Q: A lone tryptophan sits among the strands and loops of this site. It belongs to the target, a C-type lysozyme inhibitor domain-containing protein from an unclassified Thioclava.

The target sequence, possibly a single domain: MLTATYHCERGAEVHAAYLNDTDPQRAVVFLQGRLVVMSHIRSADGAKYAEDGEGEAGYVWWTRGAQAMLDWIAEDGEVQPLLRACRQE

The starting nanobody, numbered sequentially rather than by an antibody scheme: QVQLVETGGGLVQAGGSLRLSCAASGNISSFISLGWYRQAPGKQRELVAAINAGGITKYADSVQGRFTISRDNAKNAVYLQMNSLTPEDTAVYFCNARALSDRDEPGVYDYWGQGTQVTVSS

Co-folded model of the target and the binder:
Amino acid sequence: MLTATYHCERGAEVHAAYLNDTDPQRAVVFLQGRLVVMSHIRSADGAKYAEDGEGEAGYVWWTRGAQAMLDWIAEDGEVQPLLRACRQE
Amino acid sequence: QVQLVETGGGLVQAGGSLRLSCAASGNISSFISLGWYRQAPGKQRELVAAINAGGITKYADSVQGRFTISRDNAKNAVYLQMNSLTPEDTAVYFCNARALSDRDEPGVYDYWGQGTQVTVSS
């Protein structure tokens, strides 16, 4: 298990743990007072994680090197950017 | 461009079973969601079953308990096991894959197969 802390715009701070020994690989990200479990999605550039859930809406956490971004996918598939400038300490 | 190819459709008697398969040209670990939809004559296309990257499934009420969606990332395939079929399950069944865009072009994109006919005789 690898952990990381990211500093983002507007003073936001994101704590993440990466579980690389599971299939699929997972990220656990502390957001809005809860732990959000996300499953890895293969991407050509960096790593992308989508929230596990029965619901249609959910968080997406994207990393590339020390950079990261947080998006929200609405029920209708619209992507809402939440944090676009996160950087690992 | 992703291509999806459905197989396993056909004619079956009521009460019977079929297994649909969907082969993808792209790596299915790249999709946020994979699923099956169907469209019967005179009706709108409807969701039958979906499975997300974490393995969580969702089913239409009309098929709950009778149909099972699964994925096999190693075989790059998605399956729909259909049991206890009734004539009302008669439809063209479509494989669907939903992708997230790259980070610079926010959006969700859907890819569709050409469909496979399932006909359930009474």

What evidence is there?

A: Every structure and effect here is computed, and none is measured. Each candidate mutates the incumbent, the best nanobody so far.

Q: What does Lys58 to His do in CDR2, where the lysine grazes the target's Glu56?

A: Computed binding is about level, so the start remains the incumbent. Histidine rests against the target's Gly55, apparently adding little.

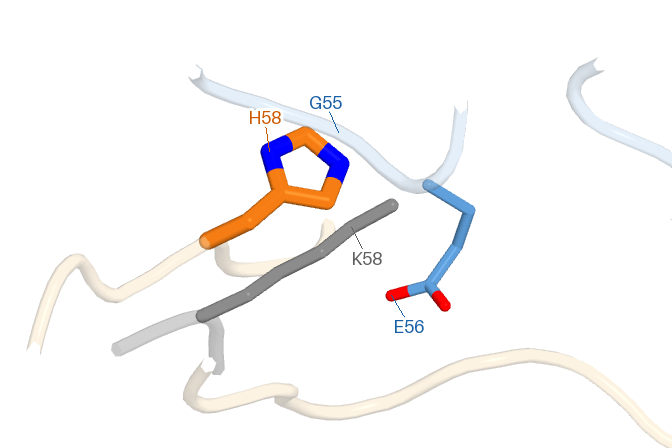
Lys58 to His near Gly55 and Glu56, with the old side chain gray, the new one orange and target residues blue. Here and below, any dashes link polar atoms that lie close in one sampled model; the description keeps to bonds found in a majority of the models.

Q: And Ala53 to Tyr with Leu100 to Asp? The alanine brushes the target's Pro24 and Ser39 to Ile41, while the leucine, in CDR3, packs against its Val60 and Ile73.

A: The pair is predicted to weaken binding greatly and is dropped. No reliable pose emerges. Tyrosine may crowd the interface, or aspartate may put a charge on a greasy patch.

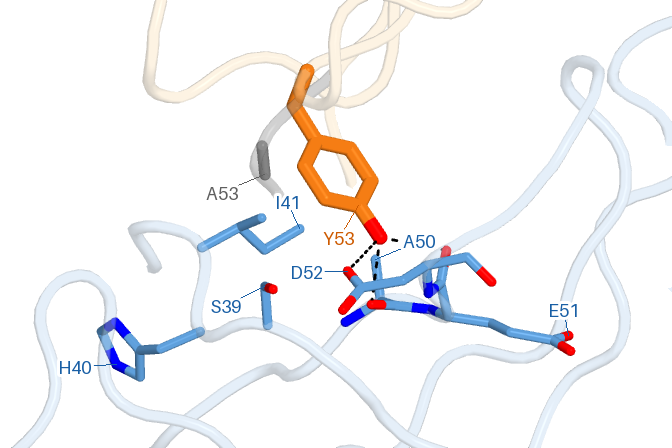
Ala53 to Tyr beside target residues including Ser39, His40 and Ile41.

Q: What about Ile32 to Ser, Gly54 to Tyr and Leu100 to Phe? Ile32, in CDR1, contacts the target's Ile41, Gly54 skims its Arg26, Ser39 and Asp52, and Leu100 lies on its Val60 and Ile73.

A: Computed binding goes down sharply, and the incumbent stays. With no dependable pose, the three effects cannot be separated.

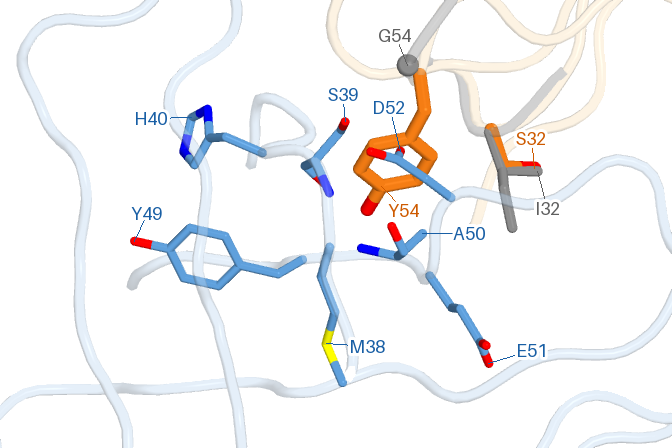
Gly54 to Tyr and Ile32 to Ser, laid onto the earlier pose, near the target's Ser39, His40, Ala50 and Asp52.

Q: Suppose Gly54 to Lys comes alone, at that light contact with the target's Arg26, Ser39 and Asp52?

A: It is predicted to bind far more weakly and is set aside. Again the pose is uncertain. The position probably lacks room for a side chain or needs glycine's backbone freedom.

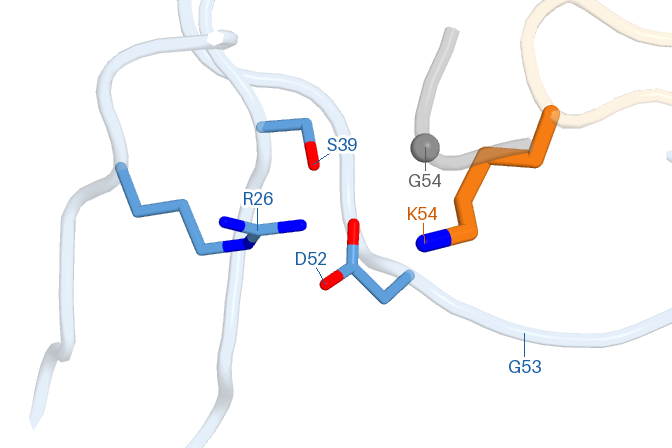
Gly54 to Lys near the target's Arg26, Ser39 and Asp52.

Q: How do Ser30 to Trp, Phe31 to Trp and Leu100 to Ile fare? The first two barely reach the target's Ile41, Ser30 also brushes its Arg42, and Leu100 covers its Val60 and Ile73.

A: They are predicted to weaken binding and are not kept. There is no trustworthy pose, though two adjacent tryptophans may be hard to accommodate.

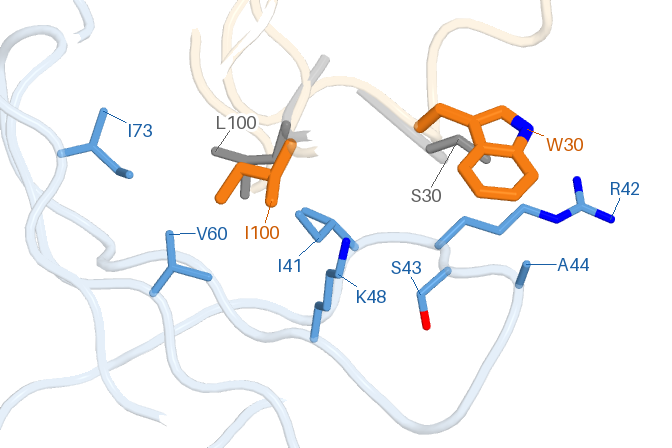
Leu100 to Ile and Ser30 to Trp, with the target's Ile41, Arg42, Val60 and Ile73.

Q: And Asn27 to Ile, Gly54 to Thr and Ile56 to Val? Asn27 leans on the target's Arg42, Gly54 lies near its Ser39, and Ile56 meets its Gly53 and Glu54.

A: Computed binding goes down steeply, leaving the start in place. No convincing pose forms, and losing Gly54 may be reason enough.

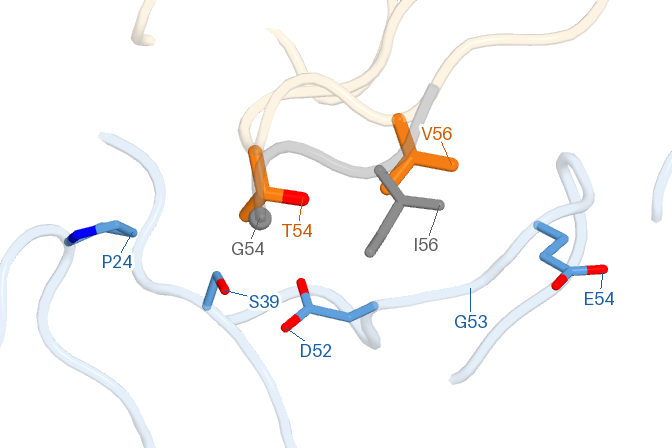
Gly54 to Thr and Ile56 to Val near the target's Ser39, Asp52, Gly53 and Glu54.

Q: What happens with Ile32 to Tyr, where isoleucine touches only the target's Ile41?

A: It is predicted to bind more tightly and becomes the incumbent. Tyrosine keeps Ile41, reaches the target's Ala50, Val60 and Ile73, and hydrogen-bonds to its Glu56 backbone. The larger ring likely fills a hydrophobic space. Meanwhile, the binder's Arg103 slips off the target's Trp62 and Met69.

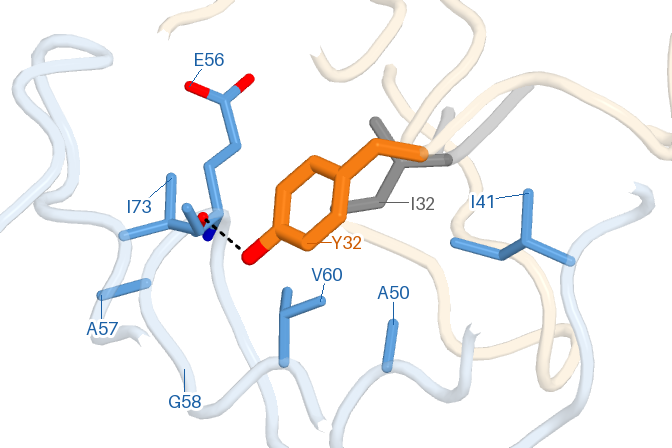
Ile32 to Tyr among the target's Ile41, Ala50, Glu56, Val60 and Ile73.

Q: What of Ser29 to Asp, Lys58 to Arg and Arg103 to Phe? Ser29 makes a backbone hydrogen bond with the target's Arg42, Lys58 grazes its Gly55, and Arg103 hardly touches its Trp62.

A: Together they are predicted to strengthen binding, and all carry forward. Asp29 keeps the backbone bond and adds a salt bridge to Arg42. Arg58 pairs with the target's Glu56 and Glu75. Phe103 settles against the target's Trp62, Thr63, Arg64 and Gln67 to Met69, removing a positive charge near Arg64. Any of these could contribute.

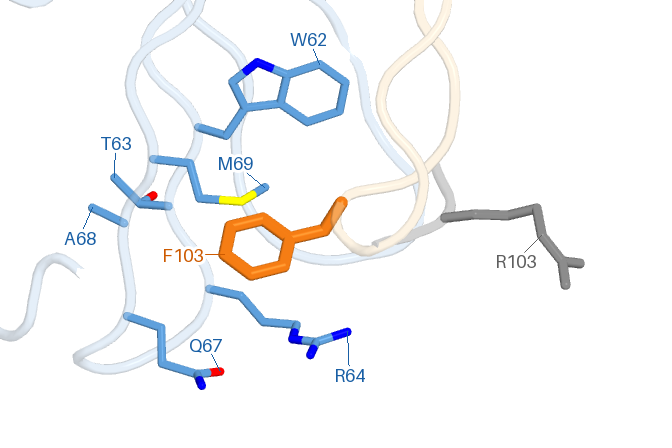
Arg103 to Phe by the target's Trp62, Arg64 and Met69, with the old binder laid onto the new pose.

Q: Take Tyr32 to Arg, Ser101 to Tyr and Phe103 to Tyr. Tyr32 spans the target's Ile41 and Val60, Ser101 has a backbone hydrogen bond to its Lys48, and Phe103 occupies the Trp62 patch.

A: Computed binding hardly moves, so the incumbent holds. Arg32 retains the target's Ile41 and Ala50 and bonds to its Glu51 backbone, but Tyr101 only brushes the target and Tyr103 has no stable contact. The contacts don't explain why this costs so little.

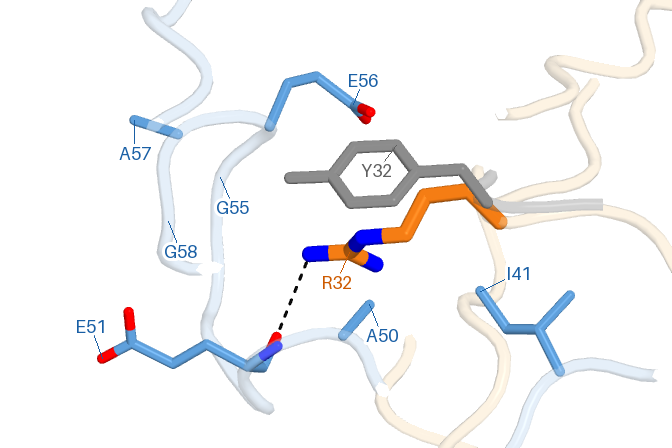
Tyr32 to Arg near the target's Ile41, Ala50 and Glu51.

Q: And Gly107 to Ser with Asp110 to Ile, both in CDR3? The glycine skims the target's Val79, and the aspartate has no lasting contact.

A: Computed binding goes up greatly, making this the incumbent. Yet Ser107 only grazes the target's Trp62 and Val79, and Ile110 its Asp76 and Gly77. The binder's Pro106 now packs against the target's Trp62 and Met69, while Tyr32 loses its hydrogen bond. The gain may be indirect, through a better loop shape or less negative charge near Asp76.

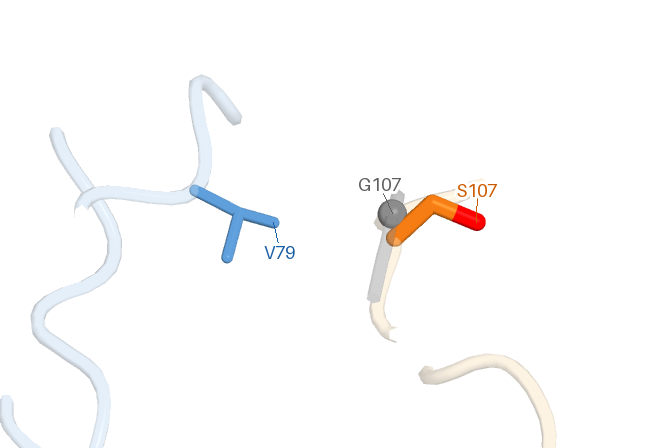
Gly107 to Ser beside the target's Val79.

Q: What about Arg98 to Ile, Ser101 to Thr and Phe103 to Trp? Arg98 forms a salt bridge with the target's Glu56 and bonds to its Glu75 backbone, Ser101 holds its Lys48, and Phe103 lies against its Trp62.

A: This candidate is predicted to bind much more weakly and is discarded. Thr101 and Trp103 preserve their predecessors' contacts, but Ile98 has no steady partner. Losing arginine's polar links is the likeliest cause, though it is not isolated.

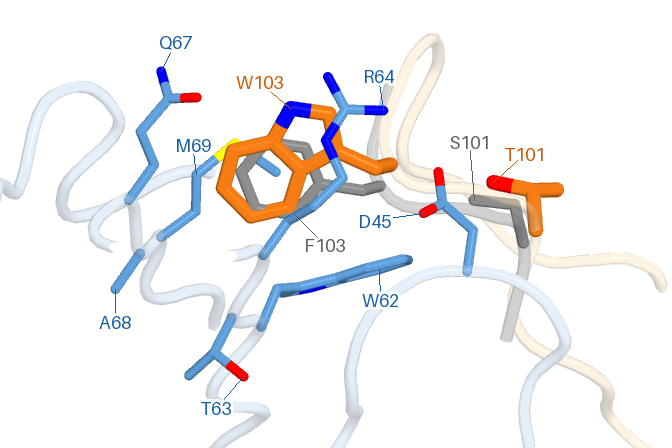
Phe103 to Trp and Ser101 to Thr, with the target's Asp45, Trp62, Arg64 and Met69.

Q: And Phe31 to Trp with Phe103 to Gln? Phe31 just reaches the target's Ile41, while Phe103 covers the patch from Trp62 to Met69.

A: The pair is predicted to weaken binding, so nothing changes. Trp31 remains peripheral, Gln103 barely meets Trp62, and the binder's Leu100 loses the target's Lys48 and Trp62. Glutamine probably cannot replace the ring's broad packing.

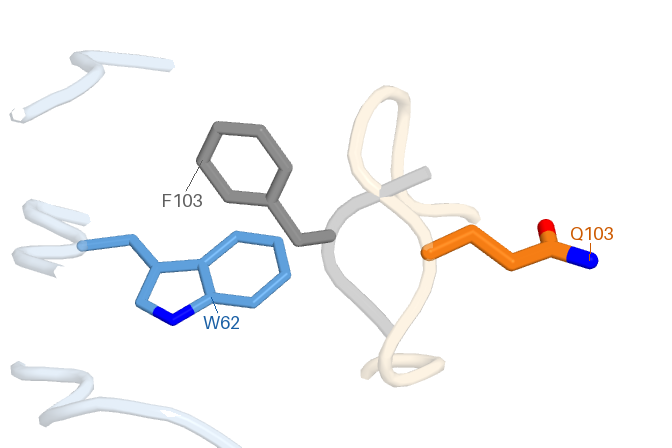
Phe103 to Gln near the target's Trp62, with the old binder laid onto the new pose.

Q: How about Phe31 to Tyr, Ser101 to Asp and Phe103 to Met, whose old residues respectively brush the target's Ile41, bond to its Lys48 and cover its Trp62?

A: Computed binding goes down, and the incumbent stands. Tyr31 and Asp101 keep the old contacts, but Met103 only skims the target's Trp62 and Arg84. A flexible hydrophobic chain seems no substitute for a ring, although the other mutations may matter.

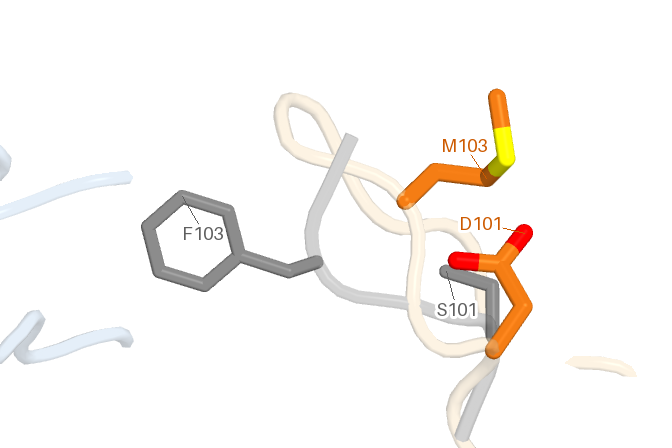
Phe103 to Met and Ser101 to Asp, with the old binder laid onto the new pose and no target residue close enough to draw.

Q: What comes of Ser33 to Arg, Ile56 to Val and Ser101 to Gly? Ser33 hydrogen-bonds to the target's Glu56, Ile56 now barely touches its Asp52, and Ser101 bonds to its Lys48.

A: The trio is predicted to bind more tightly and takes over as incumbent. Arg33 makes a salt bridge with Glu56, Val56 packs against the target's Asp52 and Glu54, and Gly101 keeps the backbone bond, which needs no side chain. Charge pairing plausibly helps, but the credit cannot be divided.

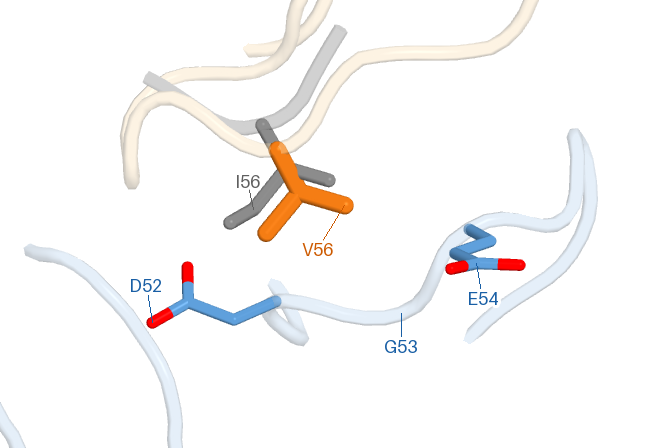
Ile56 to Val beside the target's Asp52, Gly53 and Glu54.

Q: And Phe31 to Asn alone, given the ring's faint contact with the target's Ile41?

A: It is predicted to weaken binding and is left out. Asparagine touches Ile41 just as lightly, so contacts offer no explanation. Phenylalanine may support the shape of CDR1.

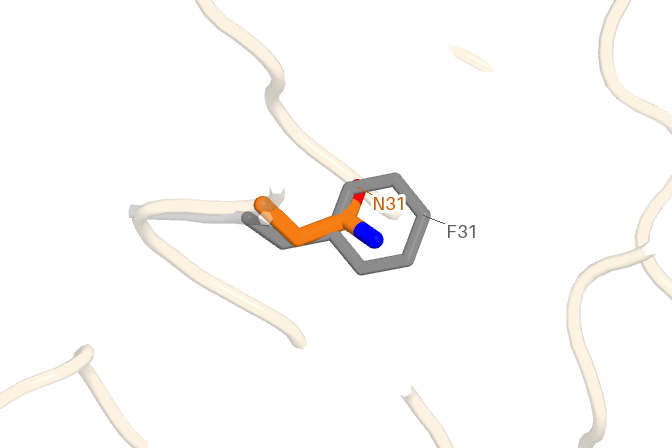
Phe31 to Asn, with no target residue close enough to draw.

Q: What does Phe103 to Tyr do by itself, where the ring packs on the target's Trp62 patch?

A: Computed binding is essentially unchanged, and phenylalanine stays. Tyrosine keeps the packing and adds a hydrogen bond to the target's Ala68 backbone, which may only repay the cost of shedding water from its hydroxyl.

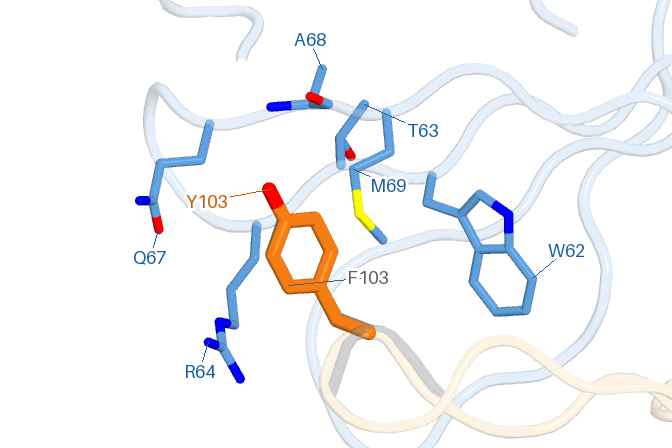
Phe103 to Tyr among the target's Trp62, Arg64, Ala68 and Met69.

Q: Which design is best overall?

A: The incumbent carrying Asp29, Tyr32, Arg33, Val56, Arg58, Gly101, Phe103, Ser107 and Ile110. It has a confidently modelled interface and is predicted to bind far more tightly than the start.

Its sequence: QVQLVETGGGLVQAGGSLRLSCAASGNIDSFYRLGWYRQAPGKQRELVAAINAGGVTRYADSVQGRFTISRDNAKNAVYLQMNSLTPEDTAVYFCNARALGDFDEPSVYIYWGQGTQVTVSS

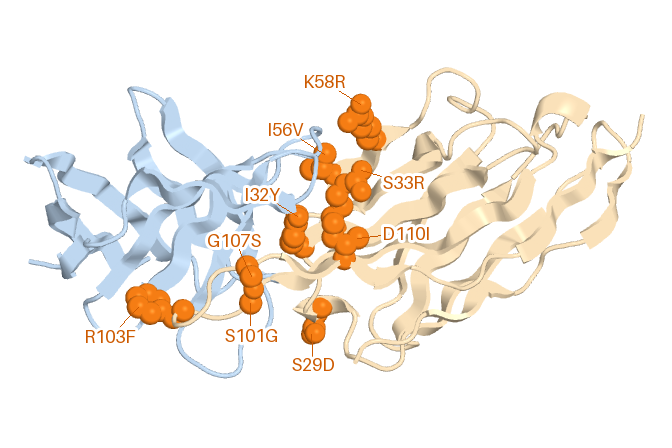
The final complex, with the target pale blue, the binder pale orange and side chains that differ from the start as orange spheres.

Q: So what does this target want from a binder?

A: The predictions favor phenylalanine or tyrosine at 103 against the target's Trp62 and Met69, and tyrosine at 32 against its Ile41 and Ala50. The binder's Leu100, Pro106 and Val108 extend that hydrophobic cover over the target's Val60, Trp62 and Ile73. Complementary charges surround it: Arg33 and Arg98 meet the target's Glu56, Asp29 its Arg42, and Asp104 its Arg64. The backbone at 100 and 101 holds the target's Lys48. Ser107 and Ile110 are favored as a pair despite little direct contact.

The predictions argue against replacing Gly54 or putting asparagine at 31. Less certainly, since these mutations come with others, they also disfavor replacing Leu100, removing Arg98 or giving up the ring at 103.